Client: The target is a YbgC/YbaW family acyl-CoA thioester hydrolase from Helicobacter: MVSYVFYDDTDCGGIVYHANYLVFCERARSLLFFEKGMLPHNTKHGFVVKEIESSFIKTLYLGDKYKVQTTPLEIKSASLILKQEIFRIATCNTALDTPELVFSLKVKLAHIDIHTKKPCKITDSLQDVAGFFTCK

The starting minibinder is: GPAELRALAALARLRPGDRMIVRFGPDFDGDVEPVLLRLFRERKRERSSLPPVREPIVEVRYAGIDIRFEFN

Predicted starting complex, target first:
Amino acid sequence: MVSYVFYDDTDCGGIVYHANYLVFCERARSLLFFEKGMLPHNTKHGFVVKEIESSFIKTLYLGDKYKVQTTPLEIKSASLILKQEIFRIATCNTALDTPELVFSLKVKLAHIDIHTKKPCKITDSLQDVAGFFTCK
Amino acid sequence: GPAELRALAALARLRPGDRMIVRFGPDFDGDVEPVLLRLFRERKRERSSLPPVREPIVEVRYAGIDIRFEFN
Repeated sequence: MVSYVFYDDTDCGGIVYHANYLVFCERARSLLFFEKGMLPHNTKHGFVVKEIESSFIKTLYLGDKYKVQTTPLEIKSASLILKQEIFRIATCNTALDTPELVFSLKVKLAHIDIHTKKPCKITDSLQDVAGFFTCK
Repeated sequence: GPAELRALAALARLRPGDRMIVRFGPDFDGDVEPVLLRLFRERKRERSSLPPVREPIVEVRYAGIDIRFEFN
């Protein structure tokens, strides 16, 4: 996922409000489903966030271009851990020679039956779990 | 409440180098992300003076989730 920092993403002084890094990461996860004509939850199953470990590394500013990279770290039968990293890739009109890491996230997802709330196999929803959660 | 105000103050203190860890509490059976994002929205709306947060580690229970802030 690649996007820009807009005014609505910033607090005072054109600096990205820290909570919005989590919003950017959530959008990147959701787009993986949308691109396949799916939703993160449906009438039978859903993915829910159980744990978050976030590291704030650098500040993004208004007009910065960023990329969210998603990588599976651990895959179990009914849960997985994703690593999500936000890189600044351009400042205003200029691409960076080396992308700068600004935010790092480990997110634990559980796959559940929507009605019972019990864990169920991810393969009931997805065939290639690792490939599905690797952002292009 | 006091827990909400303390969580809001800790959120306002976050800087590069800091960490935030969120886990569900013992009686929570949902998604922690919407609860956390609601807290962030409340931080944007908060107009009153927030209590000072000076500890290097702050742990707060809010709406069934446990939030740990590590300030560096």

Consultant: All structures and outcomes here come from computation, not experiment.

Client: Is the candidate with binder Leu36 to Tyr worse at binding than the start?

Consultant: Yes, it is predicted to be far worse. Leu36, in the binder's second helix, only grazes target Leu22 and Ile52. With tyrosine, the binder cannot be placed reliably, so its contacts are unknown. A larger ring with a polar tip may fit poorly beside these hydrophobic residues.

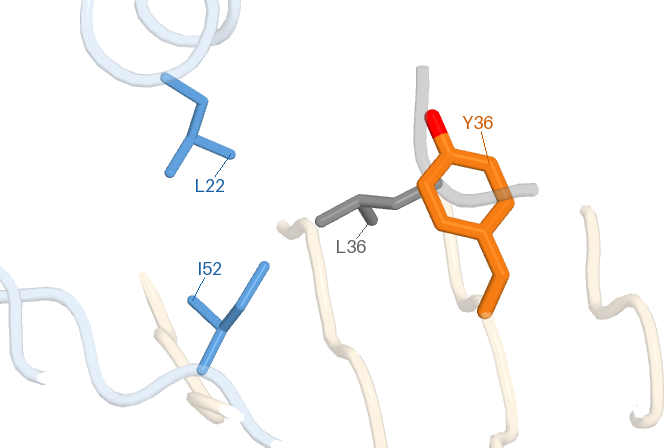
Leu36 to Tyr is overlaid on the earlier pose near target Leu22 and Ile52, with the old side chain gray, the new one orange and target residues blue. In every panel, a dashed line is a polar contact in that particular model; the text counts only contacts that most of the models share.

Client: Would Phe40 to Glu be preferred over the start?

Consultant: No, the start is expected to bind far better. Binder Phe40 rests against target Ala19 and Leu22, and its backbone hydrogen-bonds to Tyr17. The mutant has no dependable pose, plausibly because burying a charge on that nonpolar patch is costly.

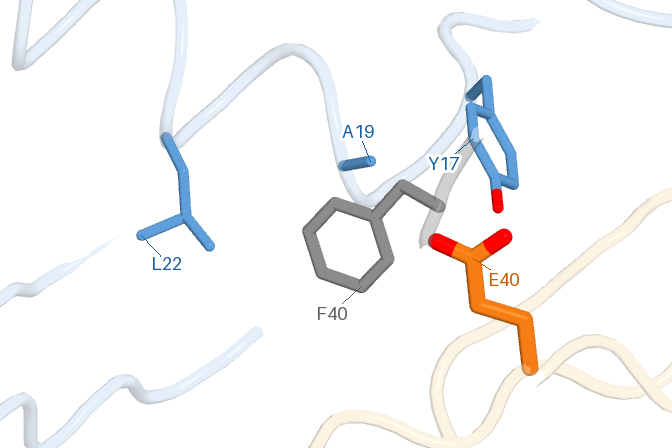
Phe40 to Glu is overlaid on the earlier pose beside target Tyr17, Ala19 and Leu22.

Client: Hypothetically, would Asp31 to Leu with Val32 to Met make binding worse or better?

Consultant: Far worse, by prediction. Both original residues hydrogen-bond to the backbone of target Val49, and together they contact the strand from Val48 to Lys50, plus Ile52. The candidate's placement is uncertain, and neither mutation can be blamed individually.

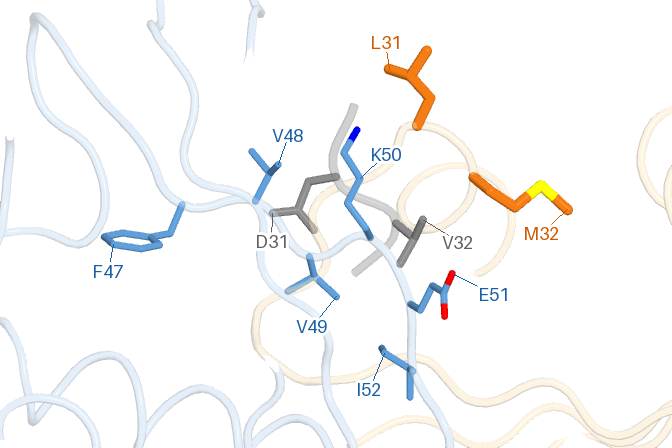
Asp31 to Leu and Val32 to Met are overlaid on the earlier pose along target Phe47 through Ile52.

Client: Is a candidate combining Asp18 to Trp and Arg43 to Trp worse than the start?

Consultant: Yes, its computed binding is far worse. Binder position 18 keeps its backbone bond with target Phe56. Trp43 lies against target Tyr17 and His18 but lacks arginine's salt bridge to Asp11, while binder Pro16 leaves target Lys58. The added bulk may be awkward, though the two effects cannot be separated.

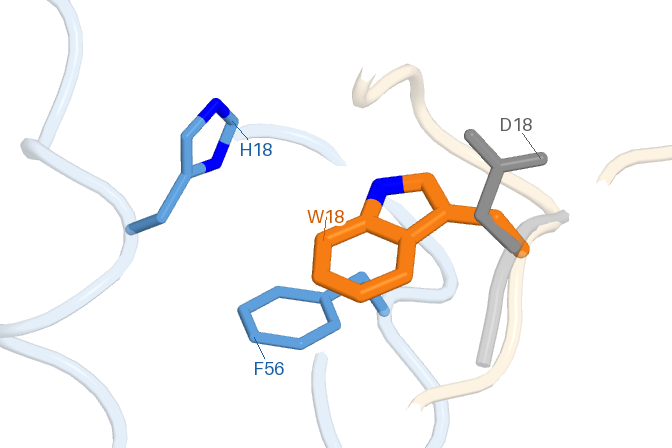
Asp18 to Trp is shown with target His18 and Phe56.

Client: Would Val32 to Phe be preferred for engaging the target?

Consultant: No, the start is predicted to bind better. Phe32 still touches target Val49 and Ile52, but loses valine's backbone bond with Val49 and its contact with Lys50. Neighboring binder Asp31 also lets go of target Val48 and Val49. The ring probably pushes this segment away from the target strand.

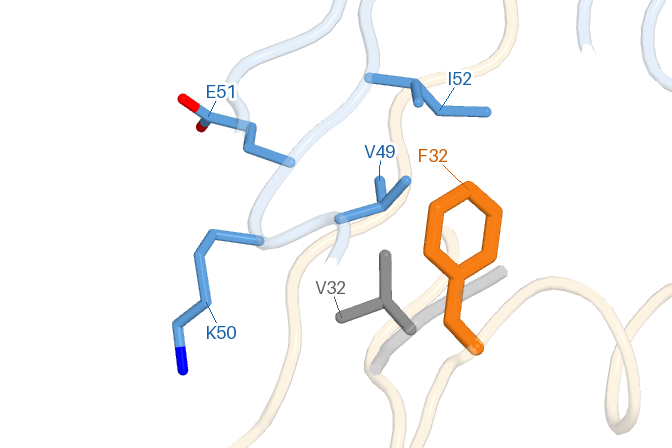
Val32 to Phe is shown beside target Val49, Lys50 and Ile52.

Client: Would Ile21 to Lys weaken binding or strengthen it?

Consultant: Neither, in the predictions, so Ile21 stays. Both side chains lean on target Glu53 from the binder's first strand. Lysine could complement that acid, but no salt bridge appears.

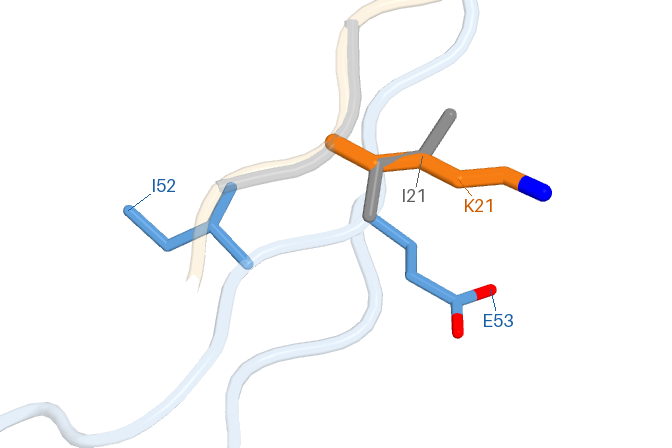
Ile21 to Lys is shown with target Ile52 and Glu53.

Client: Is the Arg43 to Ser candidate worse at binding than the start?

Consultant: No, it is predicted to be far better and becomes the best design so far. Arginine's salt bridge with target Asp11 and packing against Tyr17 give way to a hydrogen bond with Tyr17. The backbone of binder Ala12 also bonds to that tyrosine, while binder Pro16 and Met20 reach target His18 and Leu22, respectively. A small polar side chain may let the surfaces settle closer.

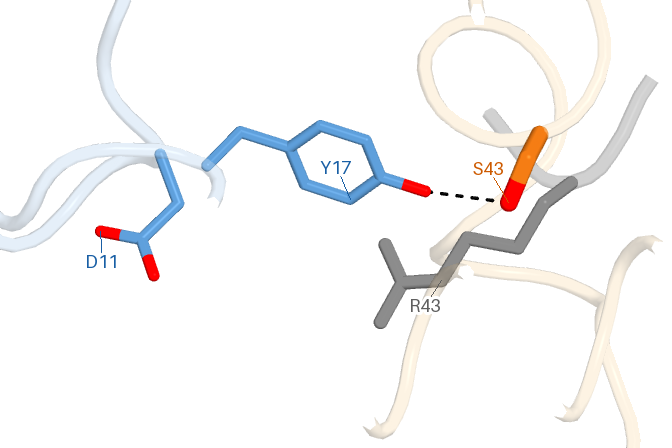
Arg43 to Ser is shown with target Asp11 and Tyr17.

Client: Would adding Ala12 to Trp be preferred over the best design so far?

Consultant: No, modelled binding is far better with alanine. This residue in the binder's first helix switches its backbone bond from target Tyr17 to His18, which tryptophan also presses against. Despite gains elsewhere, binder Met20 loses target Leu22 and binder Val22 loses its packing with target Ile52, suggesting that the large ring shifts the binder.

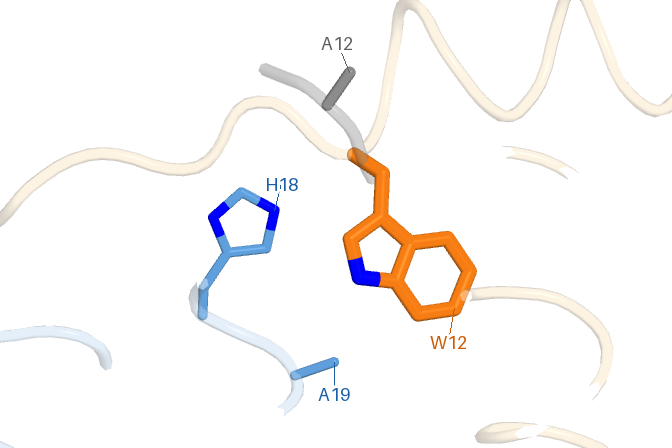
Ala12 to Trp is shown near target His18 and Ala19, with the old binder overlaid on the new pose.

Client: Hypothetically, would Phe24 to Ala with Glu33 to Met make binding worse or better?

Consultant: Better, by prediction, and both carry forward. Binder Ala24 keeps the contact with target Lys50 and adds a backbone bond to it, as does binder Phe28. Met33 gives up glutamate's salt bridge with target Arg29 and contact with Glu26, keeps Val49 and gains Leu22. Removing the ring may extend the strand pairing, but this candidate alone cannot assign credit.

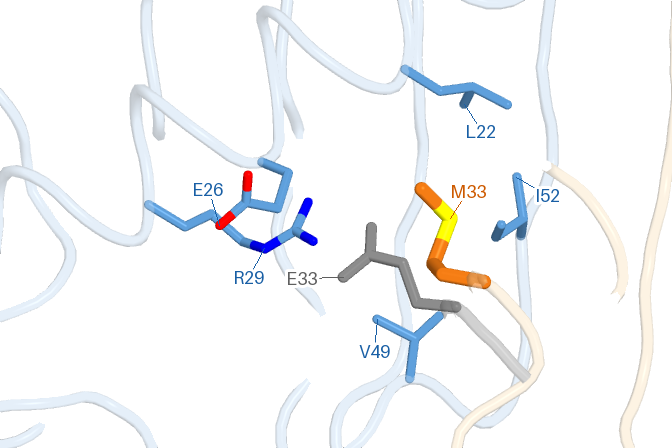
Glu33 to Met is shown among target Leu22, Glu26, Arg29 and Val49.

Client: Is the Leu14 to Tyr candidate worse than the best design so far?

Consultant: Yes, it is expected to bind worse. Either residue in this binder loop contacts target His18 and Phe56, and tyrosine adds a hydrogen bond to Ser54. Binder Pro16 trades target Lys58 for Phe56. The contacts do not clearly explain the decline.

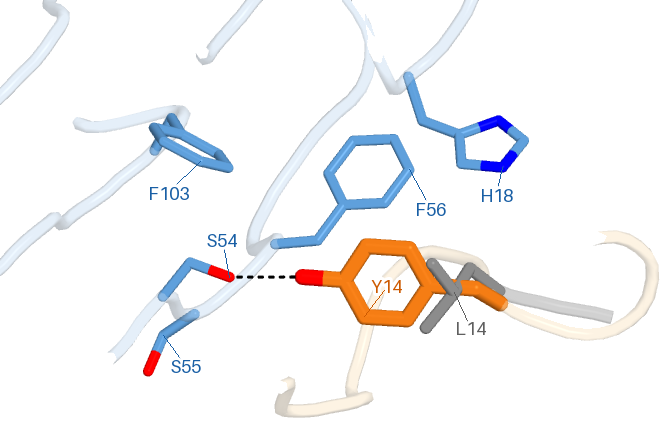
Leu14 to Tyr is shown with target His18, Ser54 and Phe56.

Client: Would Ser43 to Phe be preferred for engaging the target?

Consultant: No, serine gives better predicted binding. Binder Ser43 now only brushes target Tyr17. Phenylalanine packs against that ring, but binder Phe40 stops doing so, and binder Leu11 loses its backbone bond to target His18. Bulk here may displace neighboring contacts.

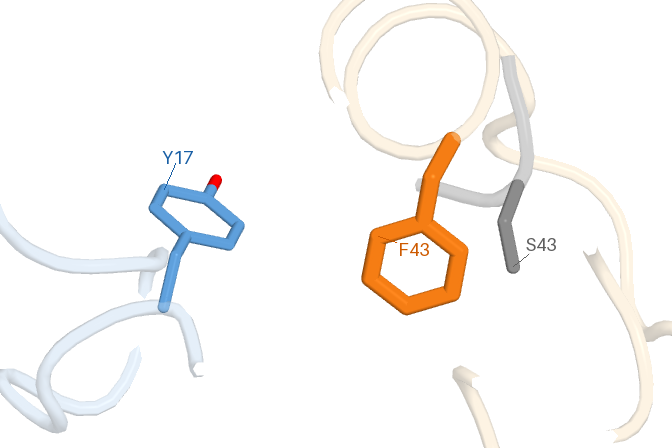
Ser43 to Phe is shown beside target Tyr17.

Client: Would Gly17 to Phe hurt binding or help it?

Consultant: It is predicted to hurt. This binder strand position keeps its backbone bond with target Phe56, but the ring finds no partner, and binder Pro16 loses target Lys58. Glycine may permit a backbone shape that larger residues resist.

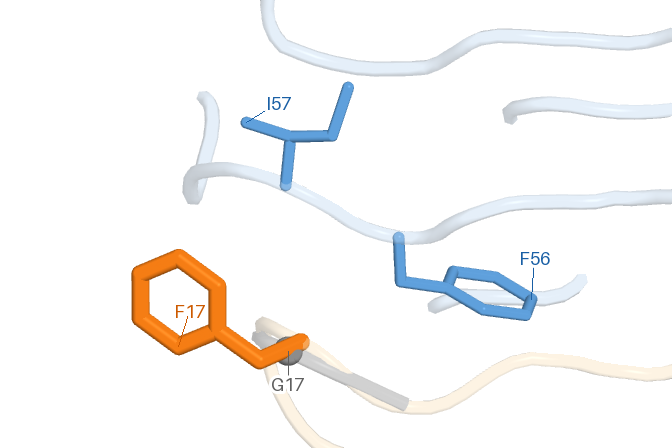
Gly17 to Phe is shown with target Phe56 and Ile57.

Client: Is Gly17 to Leu worse than the best design so far?

Consultant: Yes, computed binding is far worse. Leucine touches target His18 and Phe56, but the backbone bond with Phe56 disappears, and binder Leu14 loses its packing against both. Leu17 seems to take its neighbor's place at the expense of strand pairing.

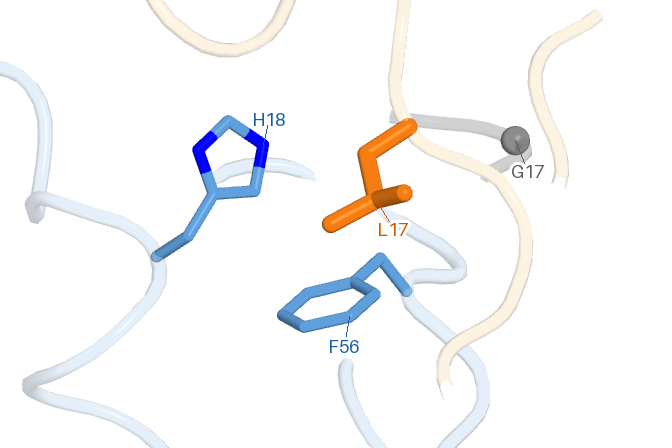
Gly17 to Leu is shown near target His18 and Phe56, with the old binder overlaid on the new pose.

Client: Would a candidate with Met20 to Thr and Ser43 to Trp be preferred?

Consultant: No, the best design so far is expected to bind far better. Binder Thr20 keeps the backbone pairing with target Ser54 and adds another hydrogen bond there. Trp43 settles against target Tyr17, while binder Phe40 loses its bond to Tyr17 and its contact with His18. That fits crowding at position 43, although threonine may contribute.

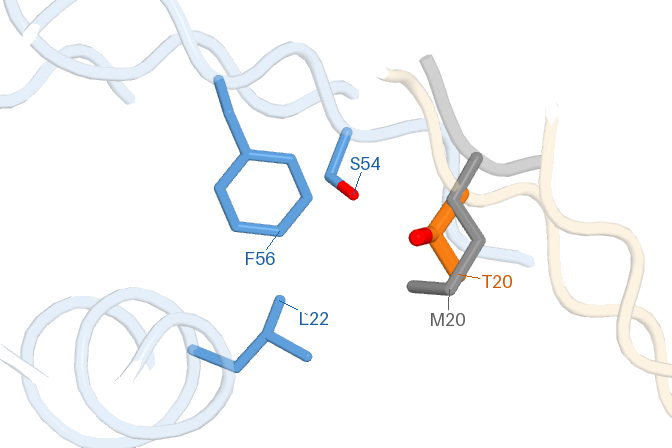
Met20 to Thr is shown with target Leu22, Ser54 and Phe56.

Client: Hypothetically, would Phe40 to Ile make binding worse or better?

Consultant: Better, in the predictions, so it is kept. Binder Phe40 contacts target Tyr17, His18 and Ala19 at this stage, whereas isoleucine sits on Ala19 and Leu22 without the backbone bond to Tyr17. Binder Pro16 gains target His18 and Ile57. A compact hydrophobic side chain may suit this helix surface better than a ring or a charge.

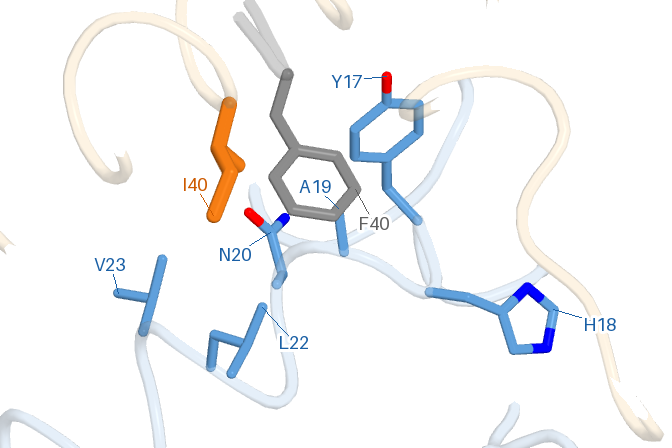
Phe40 to Ile is shown among target Tyr17, His18, Ala19 and Leu22.

Client: Is the Arg47 to Gly candidate worse at binding?

Consultant: No, it is predicted to be about equivalent, and Arg47 stays. Arginine touches target Asp11, while glycine makes no lasting contact, so that interaction appears dispensable.

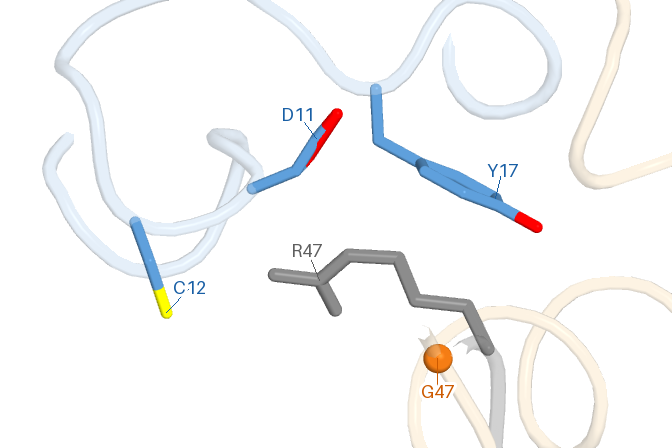
Arg47 to Gly is shown near target Asp11, Cys12 and Tyr17.

Client: Would Met33 to Glu be preferred over the best design so far?

Consultant: No, neither is expected to bind better, so Met33 stays. Both contact target Glu26 and Val49. Glutamate restores the salt bridge with target Arg29, but binder Val22 and Ala24 lose some packing. The tie suggests that Ala24 drives the earlier paired gain, though position 40 differs between the comparisons.

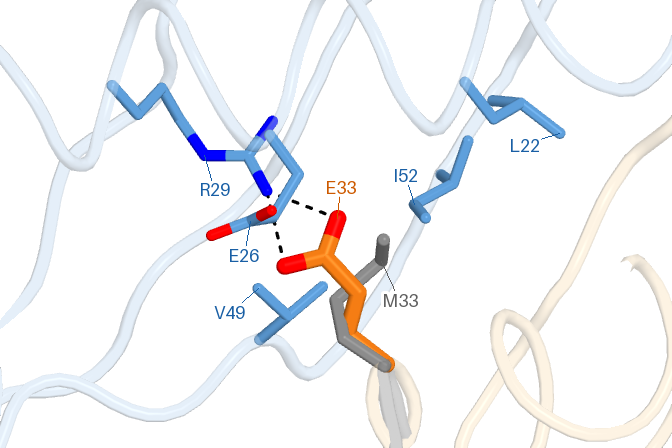
Met33 to Glu is shown with target Glu26, Arg29 and Val49.

Client: Which design ranks highest overall?

Consultant: The one carrying Phe24 to Ala, Glu33 to Met, Phe40 to Ile and Arg43 to Ser. It has a confidently modelled interface and is predicted to bind far better than the start: GPAELRALAALARLRPGDRMIVRAGPDFDGDVMPVLLRLIRESKRERSSLPPVREPIVEVRYAGIDIRFEFN

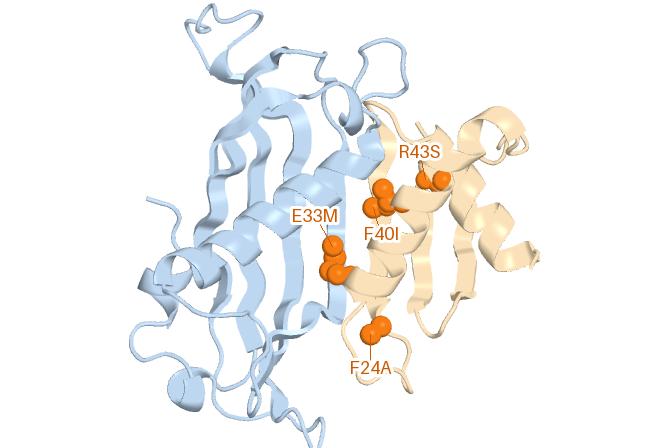
The final complex shows the target in pale blue and the binder in pale orange, with side chains that differ from the start as orange spheres.

Client: What does this target want from a binder?

Consultant: The predictions favor backbone pairing along the target strand from Val49 to Phe56, supplied by binder Gly17, Asp18, Met20, Val22, Ala24 and Val32. Glycine suits position 17, valine suits 32, and alanine probably suits 24. Binder Asp31 adds a hydrogen bond to target Val49, and binder Arg19 a salt bridge to target Glu53.

Around target Tyr17, His18, Ala19 and Leu22, they favor leucine at binder position 14, a compact hydrophobic residue at 40 and a small polar one at 43. Binder positions 21, 33 and 47 tolerate the alternatives tried.

They disfavor glutamate at binder position 40, leucine at 17, and aromatic rings at 12, 14, 17, 32, 36 and 43. Side chains that leave the backbone pairing and neighboring contacts intact generally fare better than added bulk.